The target is ribosomal RNA small subunit methyltransferase E from Gammaproteobacteria: MRTIRTYVDLPLSAGAELDLPAAAAEHLVRVLRLAVGNPVTLFNGDGHDYAATLLSVGRGATHVRITAMQVNAAESPFALTLAQGLARGDKMDLVVQKATELGVTRVVPLVTERSEVRLDAARAAKRHEHWRAIAVSACEQCGRARVPEILPATPLAAWLTALPDDGALRLALLPTATCSLRQLPAPAAGALVVIGPEGGLGAQDIAALVDAGFTGLNLGPRILRTETAGLAALAALQAMHGDF

The starting nanobody, numbered sequentially along its chain: QVQLQESGGGLVQAGGSLRLSCAASGHTSSINAVGWFRQAPGKEREFVGAIYFFFNITSYADSVKDRFTISRDNAKNTVYLEMNNLKPEDTAVYYCAAGGFGTRSLTEAEERSYWGQGTQVTVSS

Co-folded model of the target and the binder:
């Protein structure tokens, strides 16, 4: 039987007691119907699981005791960044959720030449909060104790300018590309994977990626939807170099 | 372990055409891009154009855009530079150069790992 996992944005230590944040308390007690004495696993993103027990559920507070701390082993040793051209509708939610399950280290929502989404600062902040919450929920489900970094939506050119020279493979997914996964060199430090929105990467996007040392990568003969292509690449890279 | 050899240079009248070849041998499977560069006497080497294999694109310097075309024959491991409507200012030694994975700029000679010996192109008026 799987113990319920709940994220809390608080310091955690074995032997401590704390009141759960209201949102976590409501979910555990009202939605999941946990009661006094039931176990729960807490995590705050530090890479540890904290075994806890509900001590009280009452007016104004749900109180827990942390009984043990354990190192969480669910993190892949291979650093993966998914830089996803902003997709229409709820597709970005799926991408963030499933990339988290696949062990992604960082998700970068990209504004590209053919992006249809227009973002001002307020919309960008709201979407960032939303996607972060999806990543947290995915960690609760899949067992990760580190939440992948979700960047605010960023123009492709600005993101490329800020990239460190750290030895990561730099890959752009294109149906017209001629390099396959099996042709890639061994990575020194992980991989960055770029995929365009539904309309694909435009010529200006591709020129910028070439200038930043990216390799065009083909994922076989079938055309994958944007939400599929990035996730497929993450899975393949985990099998080649990560924990699959 | 890649060797590049240019050929096809020569003397041509203004308005004429030439086709240069860059034949690659050795460990050619690692080549991602081939660029053409040229150097006129007393001048710095300048970028002419490039083909980036894995992205399947070409790029050209503004001075040769619409007159020069780069193509590739994979069976022969050869890249071609077709030069049309040649002008006296196109007179130079032409070099091909290749880069592997992670070649960052189509225009920067310093990003190329392998160079040919060059072939002379002379355009008379």
């Amino acid at each position: 039987m799987r113990t319920i996992r709940t994220y809390v944005d608080l310091p955690l230590s074995a032997g401590a007691e704390l009141d759960l944040p209201a949102a976590a308390a409501e979910h555990l007690v009202r939605v999941l119907r946990l009661a006094v004495g039931n176990p729960v696993t807490l995590f705050n993103g530090d890479g540890h699981d904290y075994a806890a027990t509900l001590l009280s559920v009452g007016r104004g507070a749900t109180h827990v005791r942390i009984t043990a701390m354990q190192v969480n082993a669910a993190e892949s040793p291979f650093a993966l960044t998914l830089a996803q051209g902003l997709a229409r509708g709820d597709k970005m939610d799926l991408v963030v959720q499933k990339a988290t399950e696949l062990g992604v280290t960082r998700v970068v929502p990209l504004v590209t030449e053919r992006s249809e989404v227009r973002l001002d600062a307020a919309r960008a902040a709201k979407r960032h909060e939303h996607w972060r919450a999806i990543a947290v929920s995915a960690c609760e489900q899949c067992g990760r104790a580190r939440v992948p970094e979700i960047l605010p939506a960023t123009p492709l050119a600005a993101w490329l300018t800020a990239l460190p020279d750290d030895g990561a493979l730099r890959l752009a997914l294109l149906p017209t590309a001629t390099c396959s996964l099996r042709q890639l060199p061994a990575p020194a430090a992980g991989a960055l994977v770029v995929i365009g929105p539904e309309g694909g990467l435009g010529a200006q996007d591709i020129a910028a990626l070439v200038d930043a040392g990216f390799t065009g990568l083909n994922l076989g003969p079938r055309i994958l939807r944007t939400e599929t292509a990035g996730l497929a690449a993450l899975a393949a890279l985990q099998a080649m170099h990560g924990d699959f | 372990q890649v060797q590049l050899q240019e050929s096809g240079g020569g003397l041509v009248q203004a308005g004429g055409s030439l086709r240069l070849s860059c034949a690659a041998s050795g460990h050619t499977s690692s080549i991602n891009a081939v660029g053409w560069f040229r150097q006129a006497p007393g001048k710095e080497r300048e970028f002419v154009g490039a083909i980036y294999f894995f992205f399947n694109i070409t790029s050209y310097a503004d001075s040769v855009k619409d007159r020069f075309t780069i193509s590739r024959d994979n069976a022969k491991n050869t890249v071609y530079l077709e030069m049309n409507n040649l002008k006296p200012e196109d007179t130079a030694v032409y070099y091909c150069a290749a880069g592997g994975f992670g070649t960052r700029s189509l225009t920067e000679a310093e990003e190329r790992s392998y160079w040919g010996q060059g072939t002379q192109v002379t355009v008379s008026s």

Every structure and binding outcome here is a computed prediction, with no measured affinity behind it.

Our first variant changes the binder's F to W at position 55, L to Y at 106 and A to P at 109. Modelling the three suggests better binding. In CDR2, F55 lies against a largely hydrophobic patch of the target: A172, L174, I206, L209, V210, F214, T215 and G216. Tryptophan keeps all of these and, having a ring NH, adds a hydrogen bond to the backbone of F214. In CDR3, Y106 grazes the target's V210, while position 109 makes no steady contact. We can't yet divide the credit, and all three go forward.

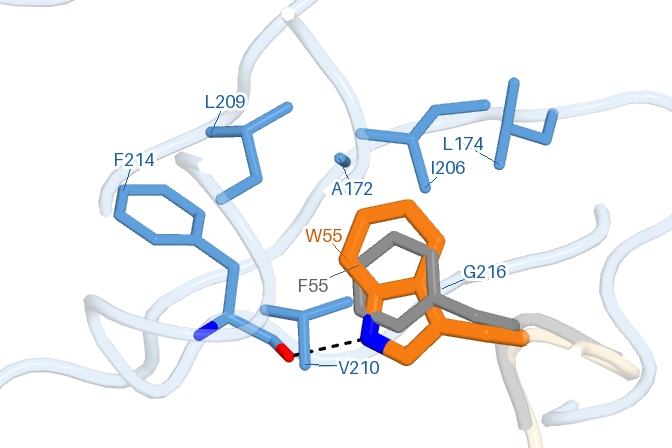
F to W at position 55, with the old side chain gray, the new one orange and target residues, including L174, I206 and F214, blue. Each close-up shows one of several predicted models, with close polar atoms joined by dashes; a bond that most other predictions lack is treated as absent in the text.

Grafting N to G at position 56 and R to Y at 112 onto the running best improves its predicted grip. The binder loses a faint contact between N56 and the target's T176, and position 112 has no lasting contact either way. The contacts don't explain the gain, but both changes stay.

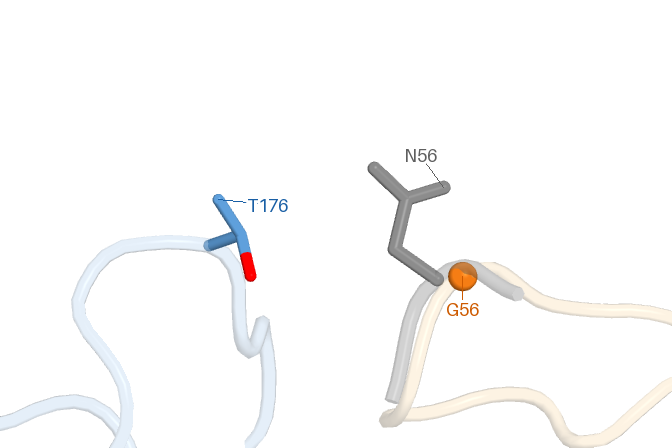
N to G at position 56, beside the target's T176.

G to V at position 102 appears severely detrimental to predicted binding. This CDR3 glycine just brushes the target's G213, and with valine the model finds no reliable complex. Perhaps there is no room for a side chain, or the loop needs a backbone shape that glycine allows.

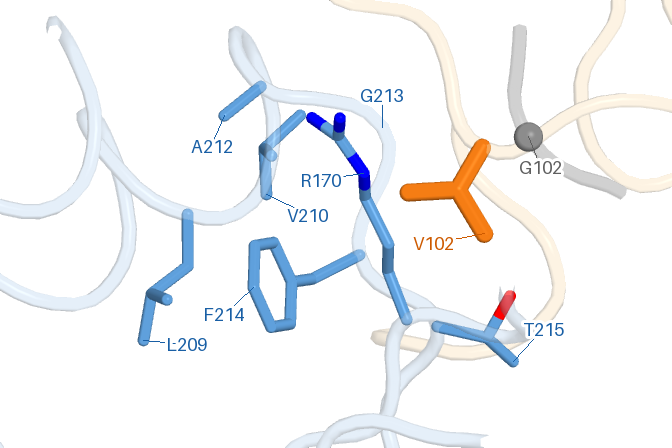
G to V at position 102, laid onto the earlier pose near the target's A212, G213 and F214.

Next come F to H at position 53, F to V at 54 and F to Y at 101. For predicted binding, the combination is very harmful, leaving no trustworthy pose. In the running best, positions 53 and 54 hydrogen-bond to the target's T178 through their backbones. F54 also rests on the target's C179 and T215, and F101 on those two and P185. Disturbing this shared packing may be the cost, though we can't single out one change.

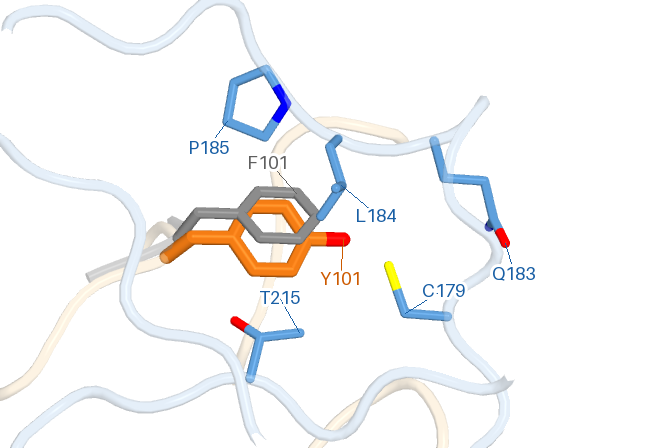
F to Y at position 101, laid onto the earlier pose by the target's C179, P185 and T215.

Here's what E to R at position 111 does to this binder: it raises the predicted affinity. Neither residue keeps a contact with the target, so the interface offers no direct explanation for why this charge reversal in CDR3 helps. R111 joins the running best.

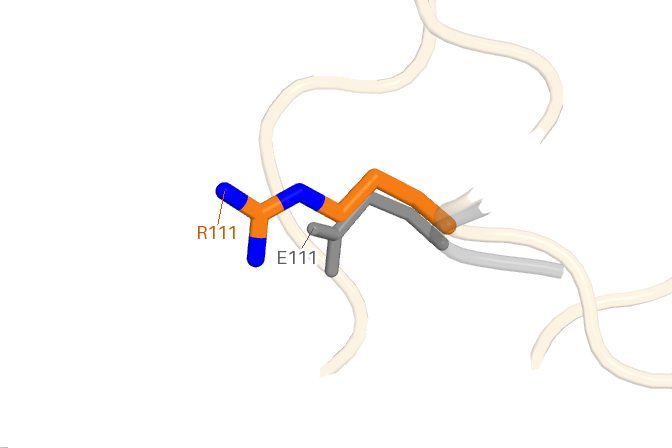
E to R at position 111, with no target residue close enough to draw.

Modelling T to V at position 103, R to S at 104 and S to A at 105 suggests far poorer binding. No convincing pose remains. In the running best, T103 skims the target's V210 and G213, and S105 makes a backbone hydrogen bond with its D211. R104 lies against the target's A212 and forms a salt bridge with D165, despite the like charge of R170 nearby. Serine can't supply that bridge, which makes it one suspect.

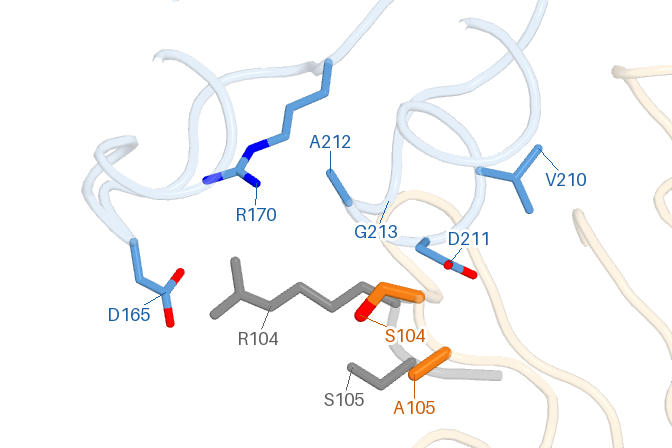
R to S at position 104 and S to A at 105, near the target's D165, R170 and D211.

Grafting F to N at position 54, G to A at 102 and R to N at 104 onto the running best greatly loosens its predicted grip. The binder can't be placed with confidence. It gives up a packing ring, the glycine beside the target's G213 and the charge that pairs with the target's D165, and any of these could matter.

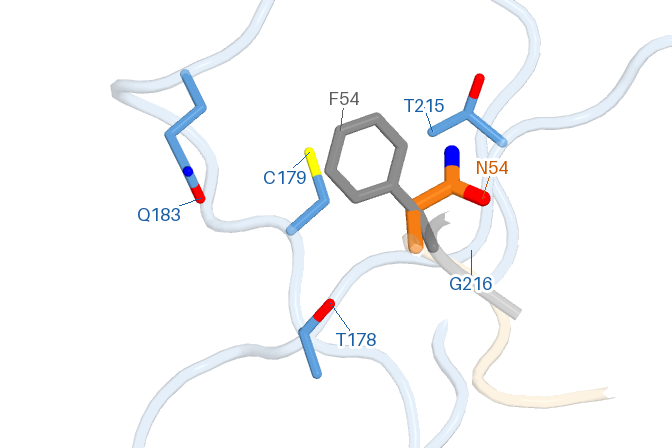
F to N at position 54, near the target's T178, C179 and T215.

S to A at position 105, on its own, appears inconsequential for predicted binding. The hydrogen bond with the target's D211 runs from backbone to backbone, so alanine keeps it. That points to position 103 or 104 in the earlier triple change. The running best retains serine.

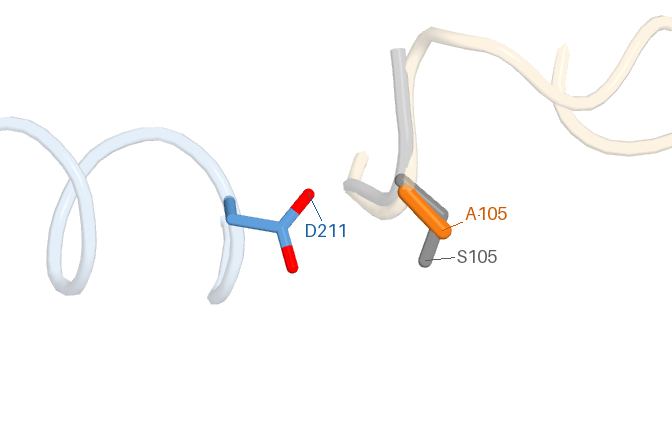
S to A at position 105, beside the target's D211.

For binding to the target, W to F at position 55 is predicted to be harmful. Phenylalanine covers most of the same patch, but loses the target's L209 and the hydrogen bond to F214. This isolates a benefit of tryptophan, probably from its larger ring and its NH, and W55 stays.

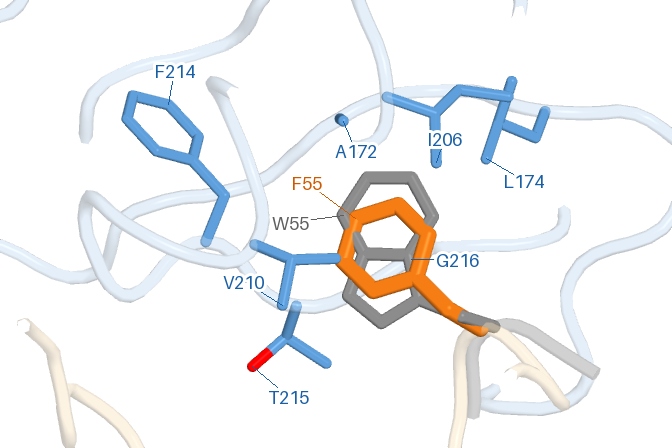
W to F at position 55, among the target's L174, I206, V210 and F214.

Here's what N to L at position 32 with G to I at 102 does: it sharply lowers the predicted affinity. N32, in CDR1, only grazes the target's T215, and G102 its G213, yet no dependable pose survives. This fits the idea that position 102 needs glycine, although the leucine may contribute.

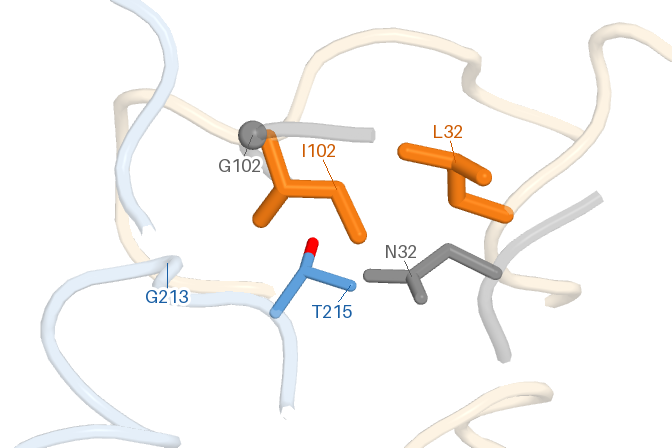
G to I at position 102 and N to L at 32, by the target's G213 and T215.

Modelling W to F at position 55 with Y to K at 106 suggests far poorer binding. The complex becomes uncertain, which didn't happen with F55 alone. By now the running best's Y106 sits against the target's V210, and a flexible, charged lysine is plausibly a poor partner for that valine.

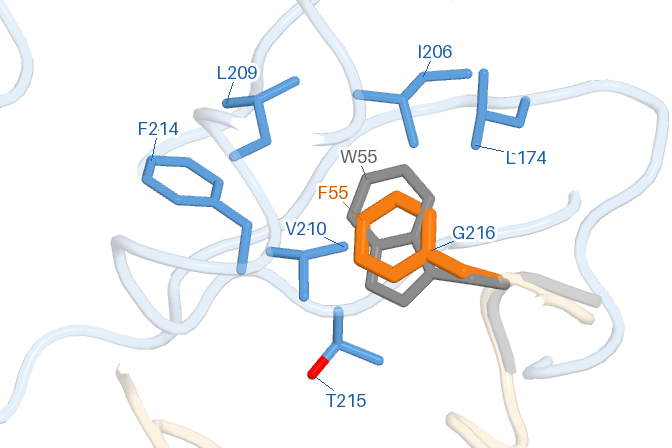
W to F at position 55, with the target's I206, L209 and F214.

Grafting F to H at position 101 and R to V at 104 onto the running best greatly weakens its predicted hold. No credible pose emerges. Histidine brings a more polar ring to the target's C179 and P185, and valine can't pair with its D165. Either could be responsible.

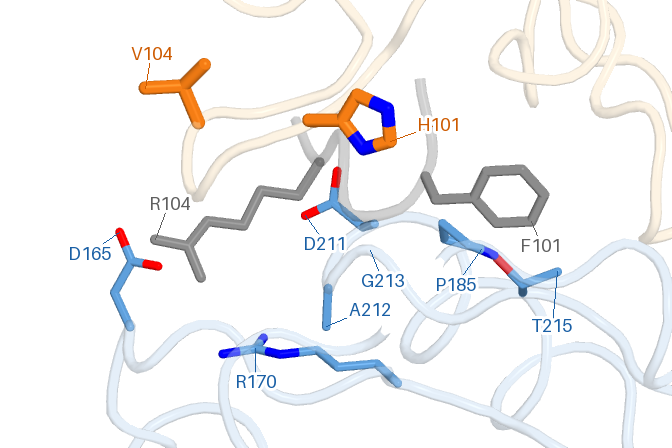
F to H at position 101 and R to V at 104, laid onto the earlier pose near the target's P185 and D165.

Y to D at position 52 appears highly detrimental to predicted binding. This CDR2 tyrosine leans on V210, in a helix of the target, and the single change leaves the model without a settled pose. A short, charged side chain probably can't replace the ring's nonpolar contact.

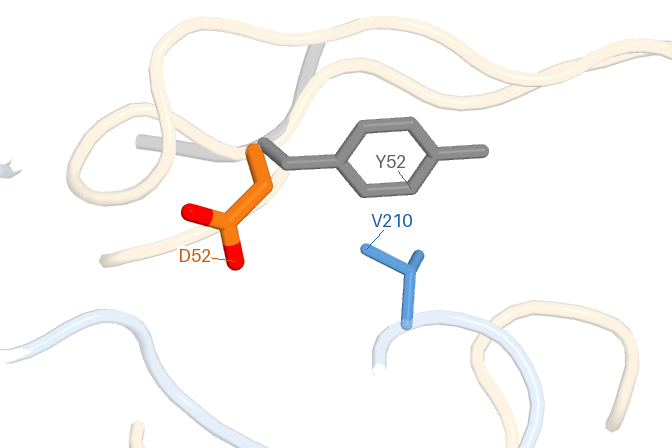
Y to D at position 52, beside the target's V210.

Now take F to I at position 101, R to H at 104 and Y to E at 106. For predicted binding, the set is very harmful, with no reliable placement. It removes the ring on the target's P185, the arginine that reaches D165 and the ring on V210, so the cause may be shared.

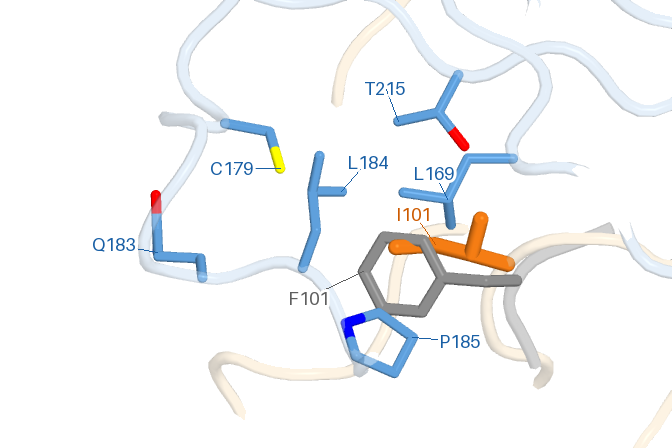
F to I at position 101, near the target's C179, L184, P185 and T215.

Here's what N to L at position 32 with Y to G at 106 does: it makes the predicted affinity much lower. The pose is again unresolved. Glycine leaves no side chain to cover the target's V210, but L32 also appeared in an earlier variant that fared badly, so we can't separate the two.

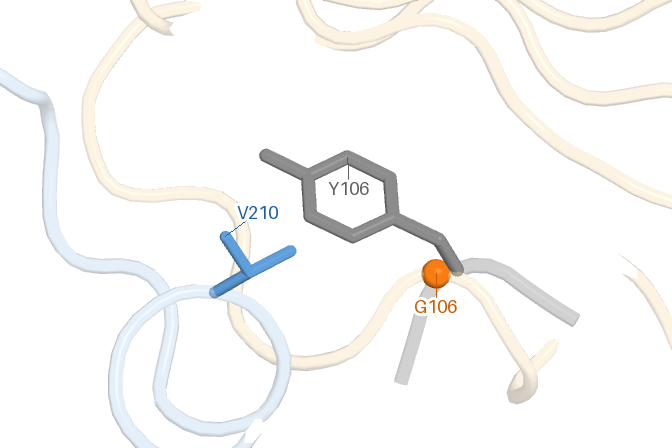
Y to G at position 106, beside the target's V210.

Modelling W to F at position 55, F to W at 101 and S to H at 105 suggests far poorer binding. Here we do have a pose. F55 again loses the target's L209 and the bond to F214. Meanwhile W101 adds the target's L184, H105 keeps the backbone bond to D211, and Y106 gains contact with D211. So added contacts need not help. The drop exceeds that for F55 alone, hinting that W101 or H105 carries a cost the contacts don't reveal.

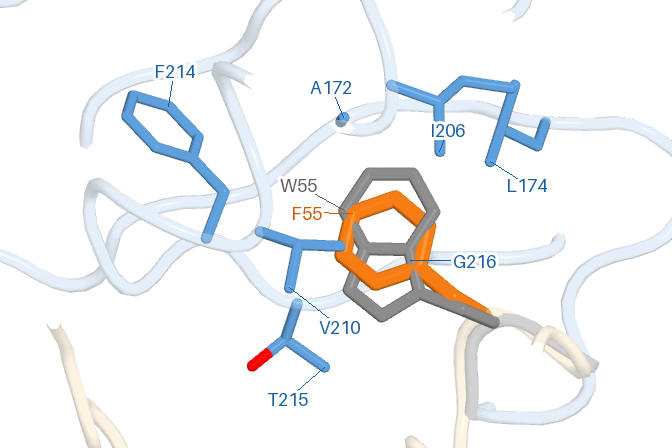
W to F at position 55, against the target's A172, L174, V210 and F214.

Grafting F to Y at position 54 onto the running best improves its predicted grip. Tyrosine preserves the backbone hydrogen bond with the target's T178 and the packing on C179 and T215. Keeping the ring seems compatible with this site, but no new contact accounts for the gain. Y54 is kept.

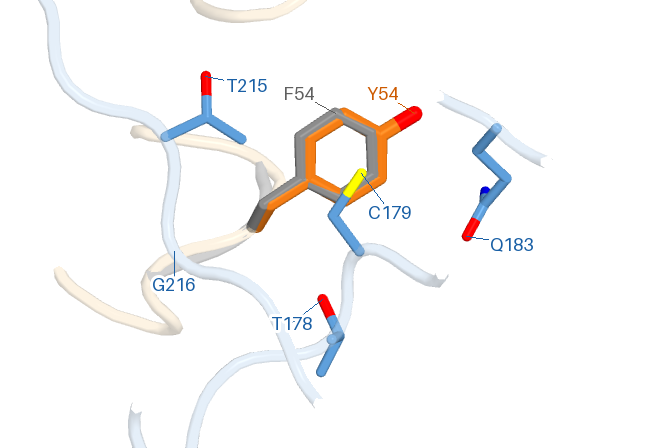
F to Y at position 54, near the target's T178, C179 and T215.

That variant is the best overall, carrying Y54, W55, G56, Y106, P109, R111 and Y112. It has a confidently modelled interface and is predicted to bind far better than the starting nanobody.

Its sequence is: QVQLQESGGGLVQAGGSLRLSCAASGHTSSINAVGWFRQAPGKEREFVGAIYFYWGITSYADSVKDRFTISRDNAKNTVYLEMNNLKPEDTAVYYCAAGGFGTRSYTEPERYSYWGQGTQVTVSS

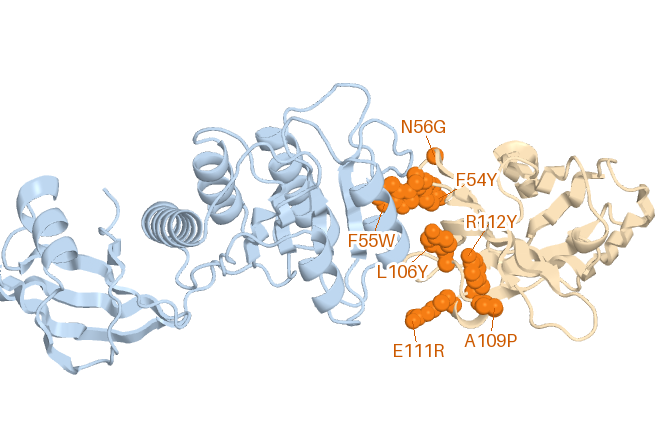
The final complex, with the target pale blue, the binder pale orange and side chains that differ from the start as orange spheres.

So what does this target want? The predictions favor a binder that meets its nonpolar surfaces with aromatic rings. Tryptophan at 55 covers the patch around the target's L174, I206 and L209 and hydrogen-bonds to the backbone of F214. Tyrosines at 52 and 106 rest on the target's V210, while tyrosine at 54 and phenylalanine at 101 share its C179 and T215. The evidence is firmest at 52, 54 and 55, where changes were tested alone.

The predictions also favor glycine at 102 and, less certainly, arginine at 104 to pair with the target's D165. Backbone hydrogen bonds tie positions 53 and 54 to the target's T178 and position 105 to its D211, with serine or alanine serving about equally at 105. Arginine is preferred to glutamate at 111, for reasons the contacts leave open. Variants to avoid, on these predictions, are those that add a side chain at 102, shrink W55, give up R104, or trade the interface rings for small or charged residues.